# A helical minibinder on the strands of a YceI-like protein

A phenylalanine on one of the target's β-strands offered its aromatic ring to the first helix of a 68-residue minibinder, in a site otherwise rich in lysines. The target was a lipid/polyisoprenoid-binding YceI-like domain-containing protein from Bacteroidota.

Target sequence: MKKMLLLCMFFVVGTISAQKYFTKTGETDFKASVDAFEPVEAKSNSTTAILKVDTGDLAALLFMKSFHFKVALMEEHFNENYMDSDKFPKATFRGKLKDFDMSDLSSTAKEYNLSGTLTVRGKAKEIETTAKVSKDGDKIVVQAVFTVKPQDFDIDIPSIVRNKIAKEINVTLNYELIEKK

Starting binder: QSSSSSELYSPEGRRILQAAEEAFEEWFDDYFLDNFDDFKSNGNQKKEDEIIEAFIKFMDELKAKLAQ

Modelled complex:
Amino acid sequence: MKKMLLLCMFFVVGTISAQKYFTKTGETDFKASVDAFEPVEAKSNSTTAILKVDTGDLAALLFMKSFHFKVALMEEHFNENYMDSDKFPKATFRGKLKDFDMSDLSSTAKEYNLSGTLTVRGKAKEIETTAKVSKDGDKIVVQAVFTVKPQDFDIDIPSIVRNKIAKEINVTLNYELIEKK
Amino acid sequence: QSSSSSELYSPEGRRILQAAEEAFEEWFDDYFLDNFDDFKSNGNQKKEDEIIEAFIKFMDELKAKLAQ
């Protein structure tokens, strides 16, 4: 009888540890300009991201057309000329926060190695960066900054504008994740 | 020069295209979240790719029917 109670308690604990946190309104920004008179930068506030807290597994999805530029013509060129967004409508990341433990989180951000596969314009690239993770009330906040090169994704930068576009593009993530019930 | 797709379609055609894109994206966000546990499975990655390819094909056919 006591051994049966211990077995039941073990099963209950195992199922509770499968928590997930998510957003559909994650912020993803990039800056591609080299201090030109007009900056080349965009913001998306509709990244979908999910974190499995027992493994540290993290995935993100955004649609390329969710990036907004201040200049409509620049946004059109981004989607039609550089990204070919009608044929490659999404970007995804699939990876892991190494040694993630939700019980270590506080309002003070803790650093984790974040590594995985970024797929943009149908091309996959392995990335590794440091993510800052904190807890804000009931939310888990994930922040990261990393760089990408357009050539890693077969994105051609025409020679006429090449001096105005940075060779490494800065990407900034800010995801406020809520418990997925 | 790059062409503006807004002149290829009537205002109603543009609304139909936008609505189709938004509906797919909302559905696909939920699909992505619901299939996260199997993100390392090659079978699920292949299904994702097939869904996206079907959407692109659907949008191409819809654009062809709505073009002026």
């Amino acid at each position: 009888m006591k051994k049966m109670l211990l077995l039941c308690m073990f099963f209950v604990v195992g199922t509770i540890s499968a928590q997930k946190y998510f957003t559909k309104t994650g912020e993803t920004d990039f800056k591609a300009s080299v201090d030109a008179f007009e900056p080349v930068e965009a913001k998306s506030n509709s990244t979908t991201a999910i974190l499995k807290v027992d493994t540290g597994d993290l995935a993100a999805l955004l649609f390329m057309k969710s990036f907004h530029f201040k200049v409509a013509l620049m946004e059109e060129h981004f989607n039609e000329n550089y990204m070919d967004s009608d044929k490659f409508p999404k970007a995804t990341f699939r990876g892991k926060l190494k040694d993630f433990d939700m019980s270590d989180l506080s309002s003070t951000a803790k650093e984790y190695n974040l590594s995985g596969t970024l797929t943009v314009r149908g091309k996959a690239k392995e990335i590794e960066t440091t993510a800052k993770v904190s807890k804000d009330g009931d939310k888990i906040v994930v922040q990261a900054v990393f760089t990408v090169k357009p050539q890693d994704f077969d994105i051609d930068i025409p020679s006429i504008v090449r001096n105005k576009i940075a060779k490494e593009i800065n990407v900034t993530l800010n995801y406020e994740l809520i418990e997925k019930k | 020069q790059s062409s503006s797709s807004s002149e290829l379609y009537s205002p109603e055609g543009r609304r139909i295209l936008q609505a189709a894109e938004e509906a797919f994206e909302e559905w696909f966000d939920d699909y992505f979240l619901d299939n996260f546990d199997d993100f390392k499975s090659n079978g699920n990655q292949k299904k994702e790719d097939e869904i996206i390819e079907a959407f692109i094909k659907f949008m191409d056919e819809l654009k062809a029917k709505l073009a002026q």

Every structure and binding verdict here came from computation, not experiment. Each round altered the best design so far, called the reference, and only improvements were carried forward.

## Helix 1 and the strand surface

Round 1 made the change L33Q. The binder's Leu33 had rested against the target's Phe22, Lys24, Thr48 and Ile50. Scoring L33Q suggested poorer binding. Gln33 kept Phe22 and Thr48 and hydrogen-bonded to the target's Lys180, but lost Lys24 and Ile50. A polar amide probably suited this partly oily patch less well than leucine.

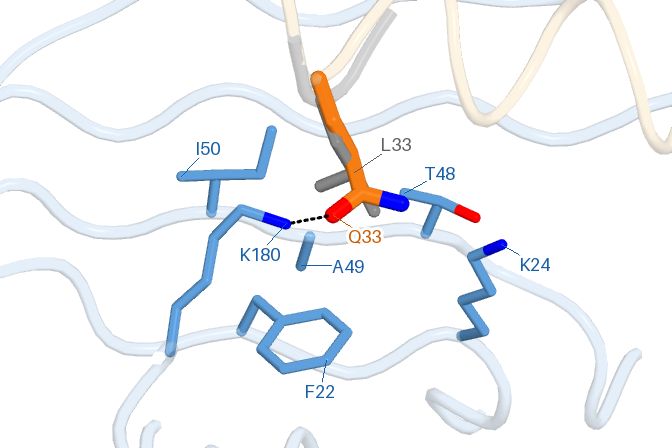
L33Q near Phe22, Thr48, Ile50 and Lys180, with the old side chain gray, the new one orange and target residues blue. Throughout, dashed lines are the polar contacts of just the one model drawn; the description keeps to bonds found in a majority of the models.

Round 2 combined E21R/D37S/E48D. All three acids had formed salt bridges to the target: Glu21 with Lys65 (despite nearby Asp86), Asp37 with Lys20 and Lys52, and Glu48 with Arg94. With these changes in place, the binder was predicted to underperform the reference badly. No reliable pose emerged. Lost charge pairing was a plausible cause, though no single change could be blamed.

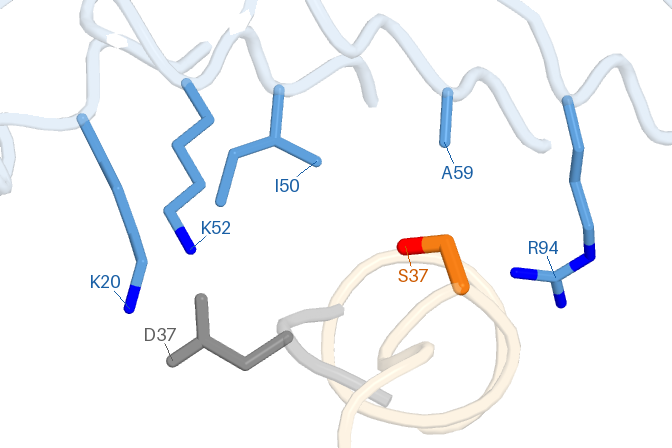
D37S, laid onto the earlier pose, near the target's Lys20 and Lys52.

Round 3 tried E25Q, where the binder's glutamate had leaned on the target's Phe63. For this variant, expected binding was on par with the reference's. Gln25 kept that contact, and the binder's Glu21 settled against the target's Lys65. The contact with Phe63 apparently needed no negative charge.

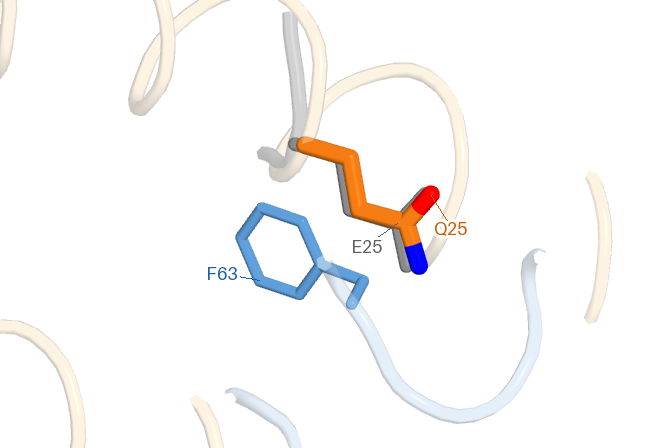
E25Q beside the target's Phe63.

## The loops and the Arg94 edge

Round 4 introduced Q45V in a binder loop, where glutamine had hydrogen-bonded to the target's Arg94. The modelled interface bound about as well as before. Val45 only grazed Arg94, suggesting that the hydrogen bond had contributed little.

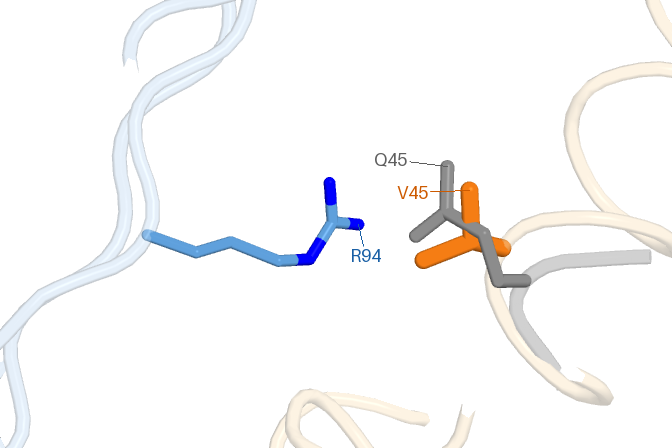
Q45V beside the target's Arg94.

Round 5 combined D29S/K40M/K63R. In the binder, Asp29 had hydrogen-bonded to the target's Thr48, Lys40 had lacked a steady partner, and Lys63 had paired with the target's Asp86. The trio seemed to leave predicted affinity higher, and this design became the reference.

Ser29 touched the target only lightly, Met40 lay against the target's Asp57 and Arg94, and Arg63 kept the Asp86 bridge with added packing, despite approaching the target's Lys65. Elsewhere, the binder's Glu21 and Phe39 gained packing with the target's Lys65 and Thr92, respectively, and its Asn42 hydrogen-bonded to Arg94 while its Glu48 let go of that arginine. Replacing a positive charge near Arg94 with a flexible nonpolar chain may have helped, but the changes were never separated.

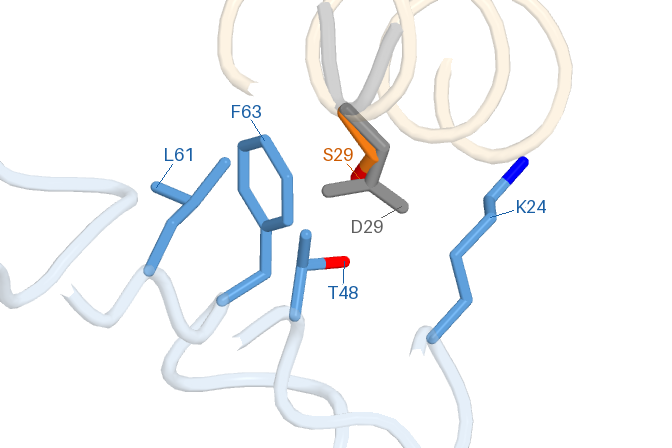
D29S among the target's Lys24, Thr48, Leu61 and Phe63.

Round 6 tested S5H near the binder's N-terminus, where serine had hydrogen-bonded to the target's Glu80. Scoring suggested essentially unchanged binding. His5 found no lasting partner, and the bond from the binder's Asn42 to Arg94 disappeared. Such polar bonds may add little because water competes for them.

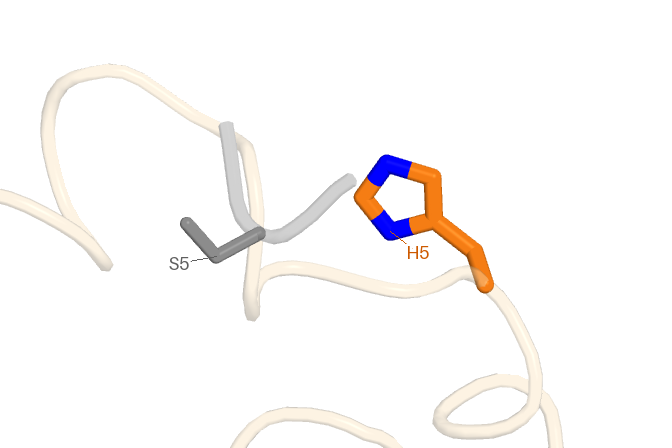
S5H, with the old binder laid onto the new pose and no target residue near enough to draw.

Round 7 made F39I. The binder's ring had covered the target's Ala59, Thr92, Phe93 and Arg94. With isoleucine in place, the binder roughly matched the reference in predicted binding. Ile39 retained only Arg94, which regained its bridge to the binder's Glu48 and lost its bond to Asn42. Either the broad aromatic contact was dispensable or the restored bridge compensated.

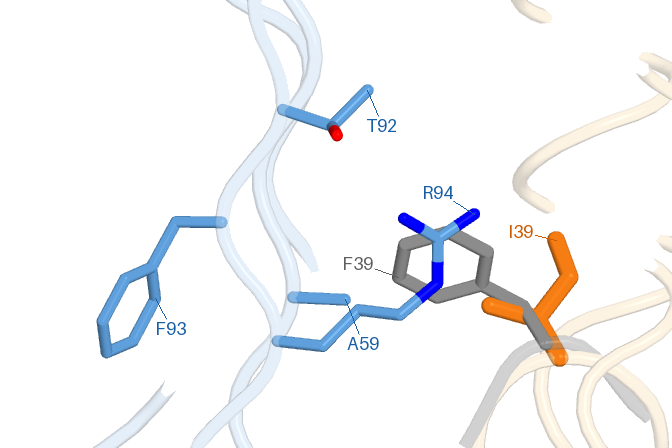
F39I by the target's Ala59, Thr92, Phe93 and Arg94.

## The Ile50 patch and the periphery

Round 8 combined E25D/L33F/D37W. The binder's Glu25 had touched the target's Phe63, Leu33 the patch around Ile50, and Asp37 both Lys20 and Lys52. For this variant, binding was expected to be far weaker than the reference's. Asp25 kept Phe63, Phe33 traded Lys24 and Thr48 for Lys180, and Trp37 merely brushed Lys52. The binder's Asp34 also lost its bridge to Lys180. Added bulk and lost charge pairing probably hurt, in unknown shares.

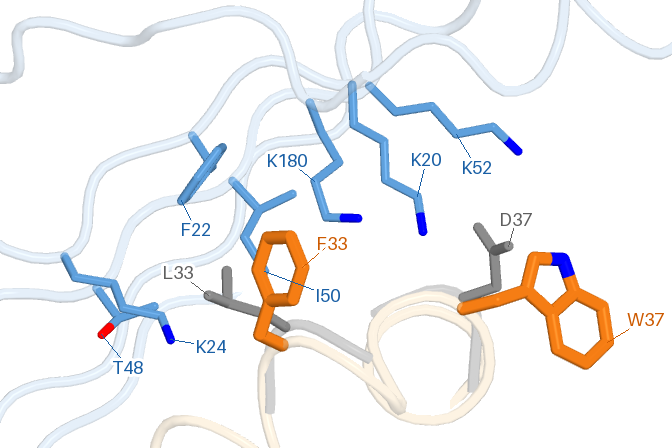
L33F and D37W among the target's Lys20, Phe22, Ile50, Lys52 and Lys180.

Round 9 tried S5H/S6E/F55Y. The binder's Ser5 had bonded to the target's Glu80, Ser6 had no regular partner, and Phe55 had skimmed the target's Pro89. The computed interface bound much as before. Neither His5 nor Glu6 engaged the target steadily. Tyr55 nestled against Pro89, while the binder's Phe39 lost the target's Ala59, Thr92 and Arg94, so gains and losses may have cancelled.

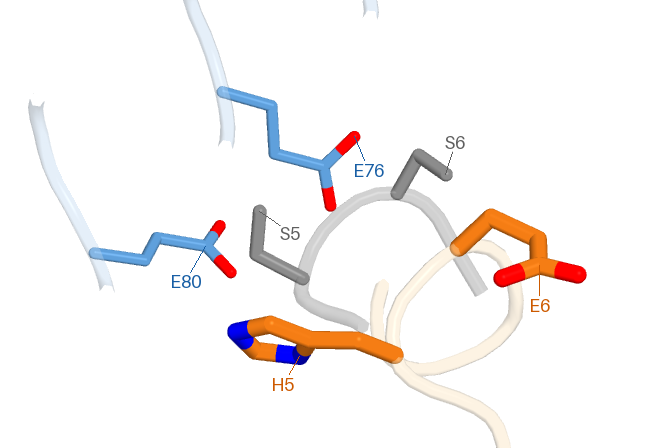
S5H and S6E near the target's Glu76 and Glu80, with the old binder laid onto the new pose.

Round 10 introduced Q45L. In this reference, the binder's Gln45 had no persistent target contact. The change appeared to raise predicted affinity and was carried forward. Leu45 made no steady contact either, although the target's Arg94 gained a backbone hydrogen bond with the binder's Met40 and lost its bond to Asn42. Direct contacts did not explain the gain. The loop may have settled differently, but valine had been neutral here in the earlier background, so hydrophobicity alone was a doubtful explanation.

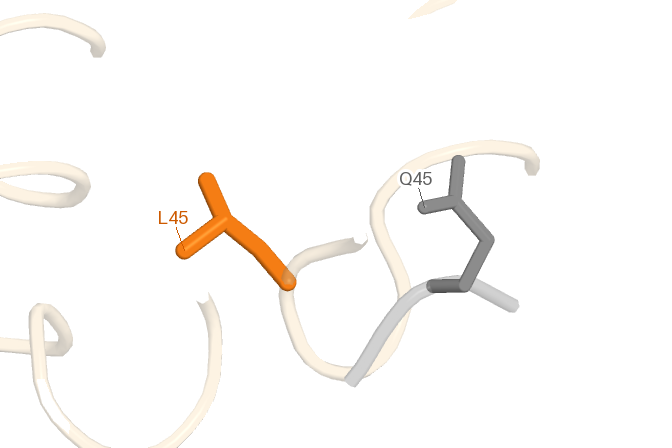
Q45L, with the old binder laid onto the new pose and no target residue within drawing range.

Round 11 combined L33Q/D37R/G43L. The binder's Leu33 had occupied the target's Ile50 patch, Asp37 had bridged Lys20 and Lys52, and Gly43 had just reached Arg94. Scoring suggested much poorer binding, and the variant could not be placed with confidence. Arginine facing the lysines would likely be repelled, but L33Q had already hurt alone, and replacing a loop glycine could also have mattered.

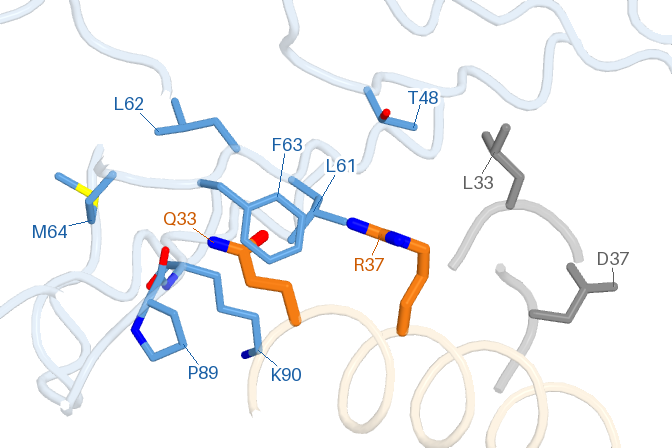
L33Q and D37R, laid onto the earlier pose, with target residues including Thr48, Leu61, Phe63 and Lys90.

## Lys90 and the middle of helix 1

Round 12 made E48Y in helix 2, where the binder's glutamate had by then formed a salt bridge with the target's Lys90. With tyrosine in place, the binder was predicted to underperform the reference. Tyr48 held no stable contact, and the binder's Phe39 lost the target's Phe93. A neutral ring presumably could not replace the charge pair.

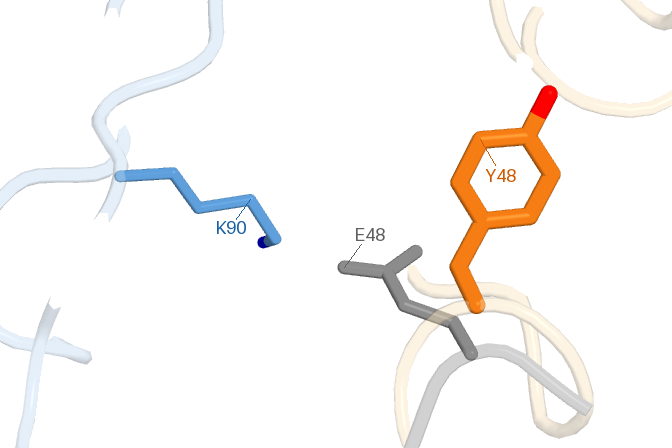
E48Y beside the target's Lys90.

Round 13 combined F24R/D30I/F32A. The binder's Phe24 had met the target's Phe63, Asp30 had bridged Lys24, and Phe32 had lain across Thr48, Ala59, Ala60 and Leu61. Expected binding was far weaker than the reference's. Arg24 still reached Phe63, but Ile30 lacked a partner and Ala32 only grazed the target's Ile50 and Leu61. The binder's Phe28, Leu33 and Asp34 lost contacts too. The target's small alanines probably left room that a large ring filled well, although F32A was not tested alone.

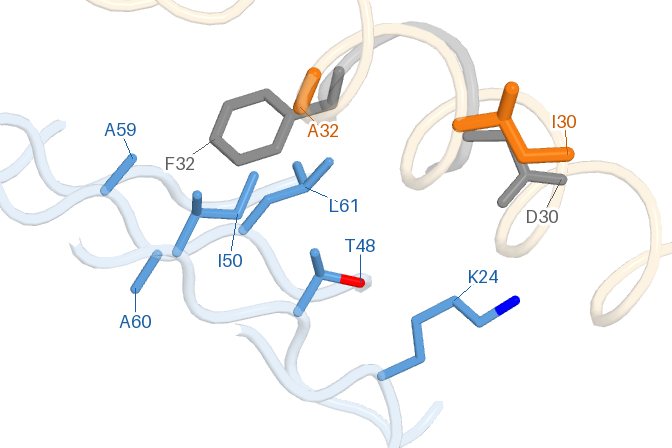
F32A and D30I near the target's Lys24, Thr48, Ala59, Ala60 and Leu61.

Round 14 tested D34P, where the binder's aspartate had paired with the target's Lys180. The modelled interface bound far worse. Pro34 had no steady partner, and the pose shifted: the binder's Glu21 left the target's Lys65, while its Glu25, Trp27 and Phe28 found new contacts. Proline lacks the backbone amide hydrogen that helices use, so it likely distorted helix 1 besides removing the bridge.

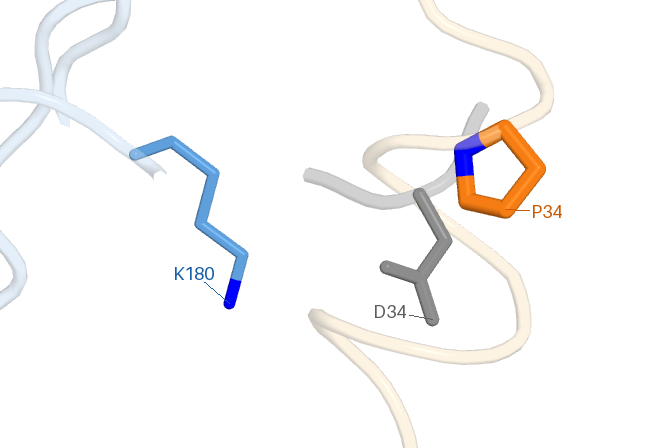
D34P beside the target's Lys180.

Round 15 tried I52V. The binder's isoleucine had sat against the target's Pro89 and Lys90. The change seemed to leave predicted affinity about where it was. The shorter Val52 retained only Pro89, suggesting that its predecessor's reach to Lys90 had mattered little.

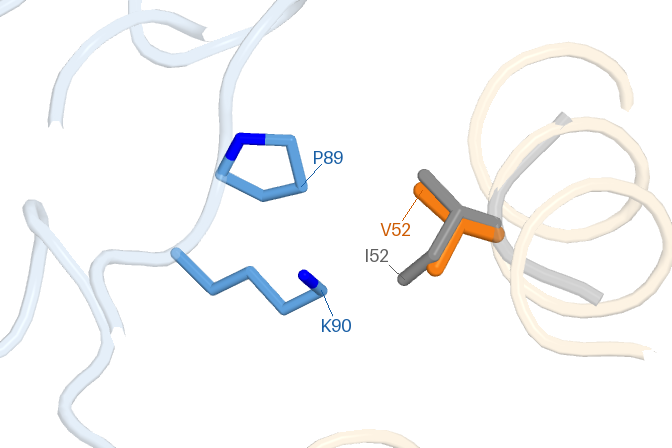
I52V beside the target's Pro89 and Lys90.

## The whole interface

The best design was the round 10 reference, carrying D29S/K40M/Q45L/K63R. Its interface was confidently modelled, and it was predicted to bind better than the starting design.

Final binder: QSSSSSELYSPEGRRILQAAEEAFEEWFSDYFLDNFDDFMSNGNLKKEDEIIEAFIKFMDELRAKLAQ

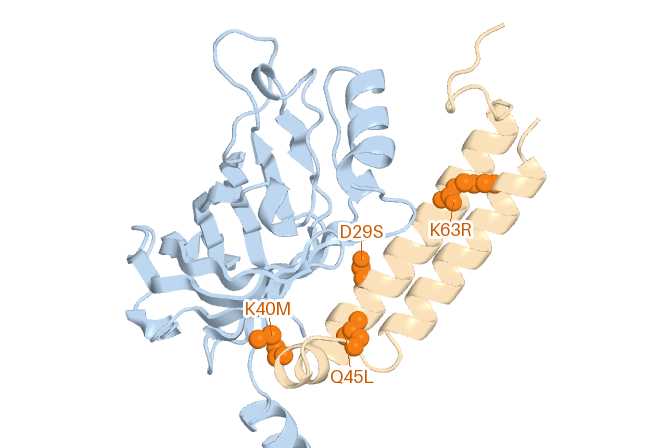
The final complex, with the target pale blue, the binder pale orange and the side chains changed from the start as orange spheres.

The predictions favored a nonpolar face on binder helix 1: Phe24 and Phe28 around the target's Phe63, Phe32 over its Ala59 and Ala60, and Leu33 and Phe36 by its Ile50. Of these, only Leu33 was changed alone, and it outdid glutamine. Around that face, they favored binder acids opposite target lysines: Glu21 with Lys65, Asp30 with Lys24, Asp34 with Lys180, Asp37 with Lys20 and Lys52, and Glu48 with Lys90. Much of that evidence came from combined changes.

They also favored the binder's Ser29, Met40 and Arg63 as a set, and Leu45 in the loop, while positions 5, 6, 25, 39, 52 and 55 tolerated some variation. They argued against proline within helix 1, against stripping its nonpolar face, and against removing or reversing the charges that met the target's lysines.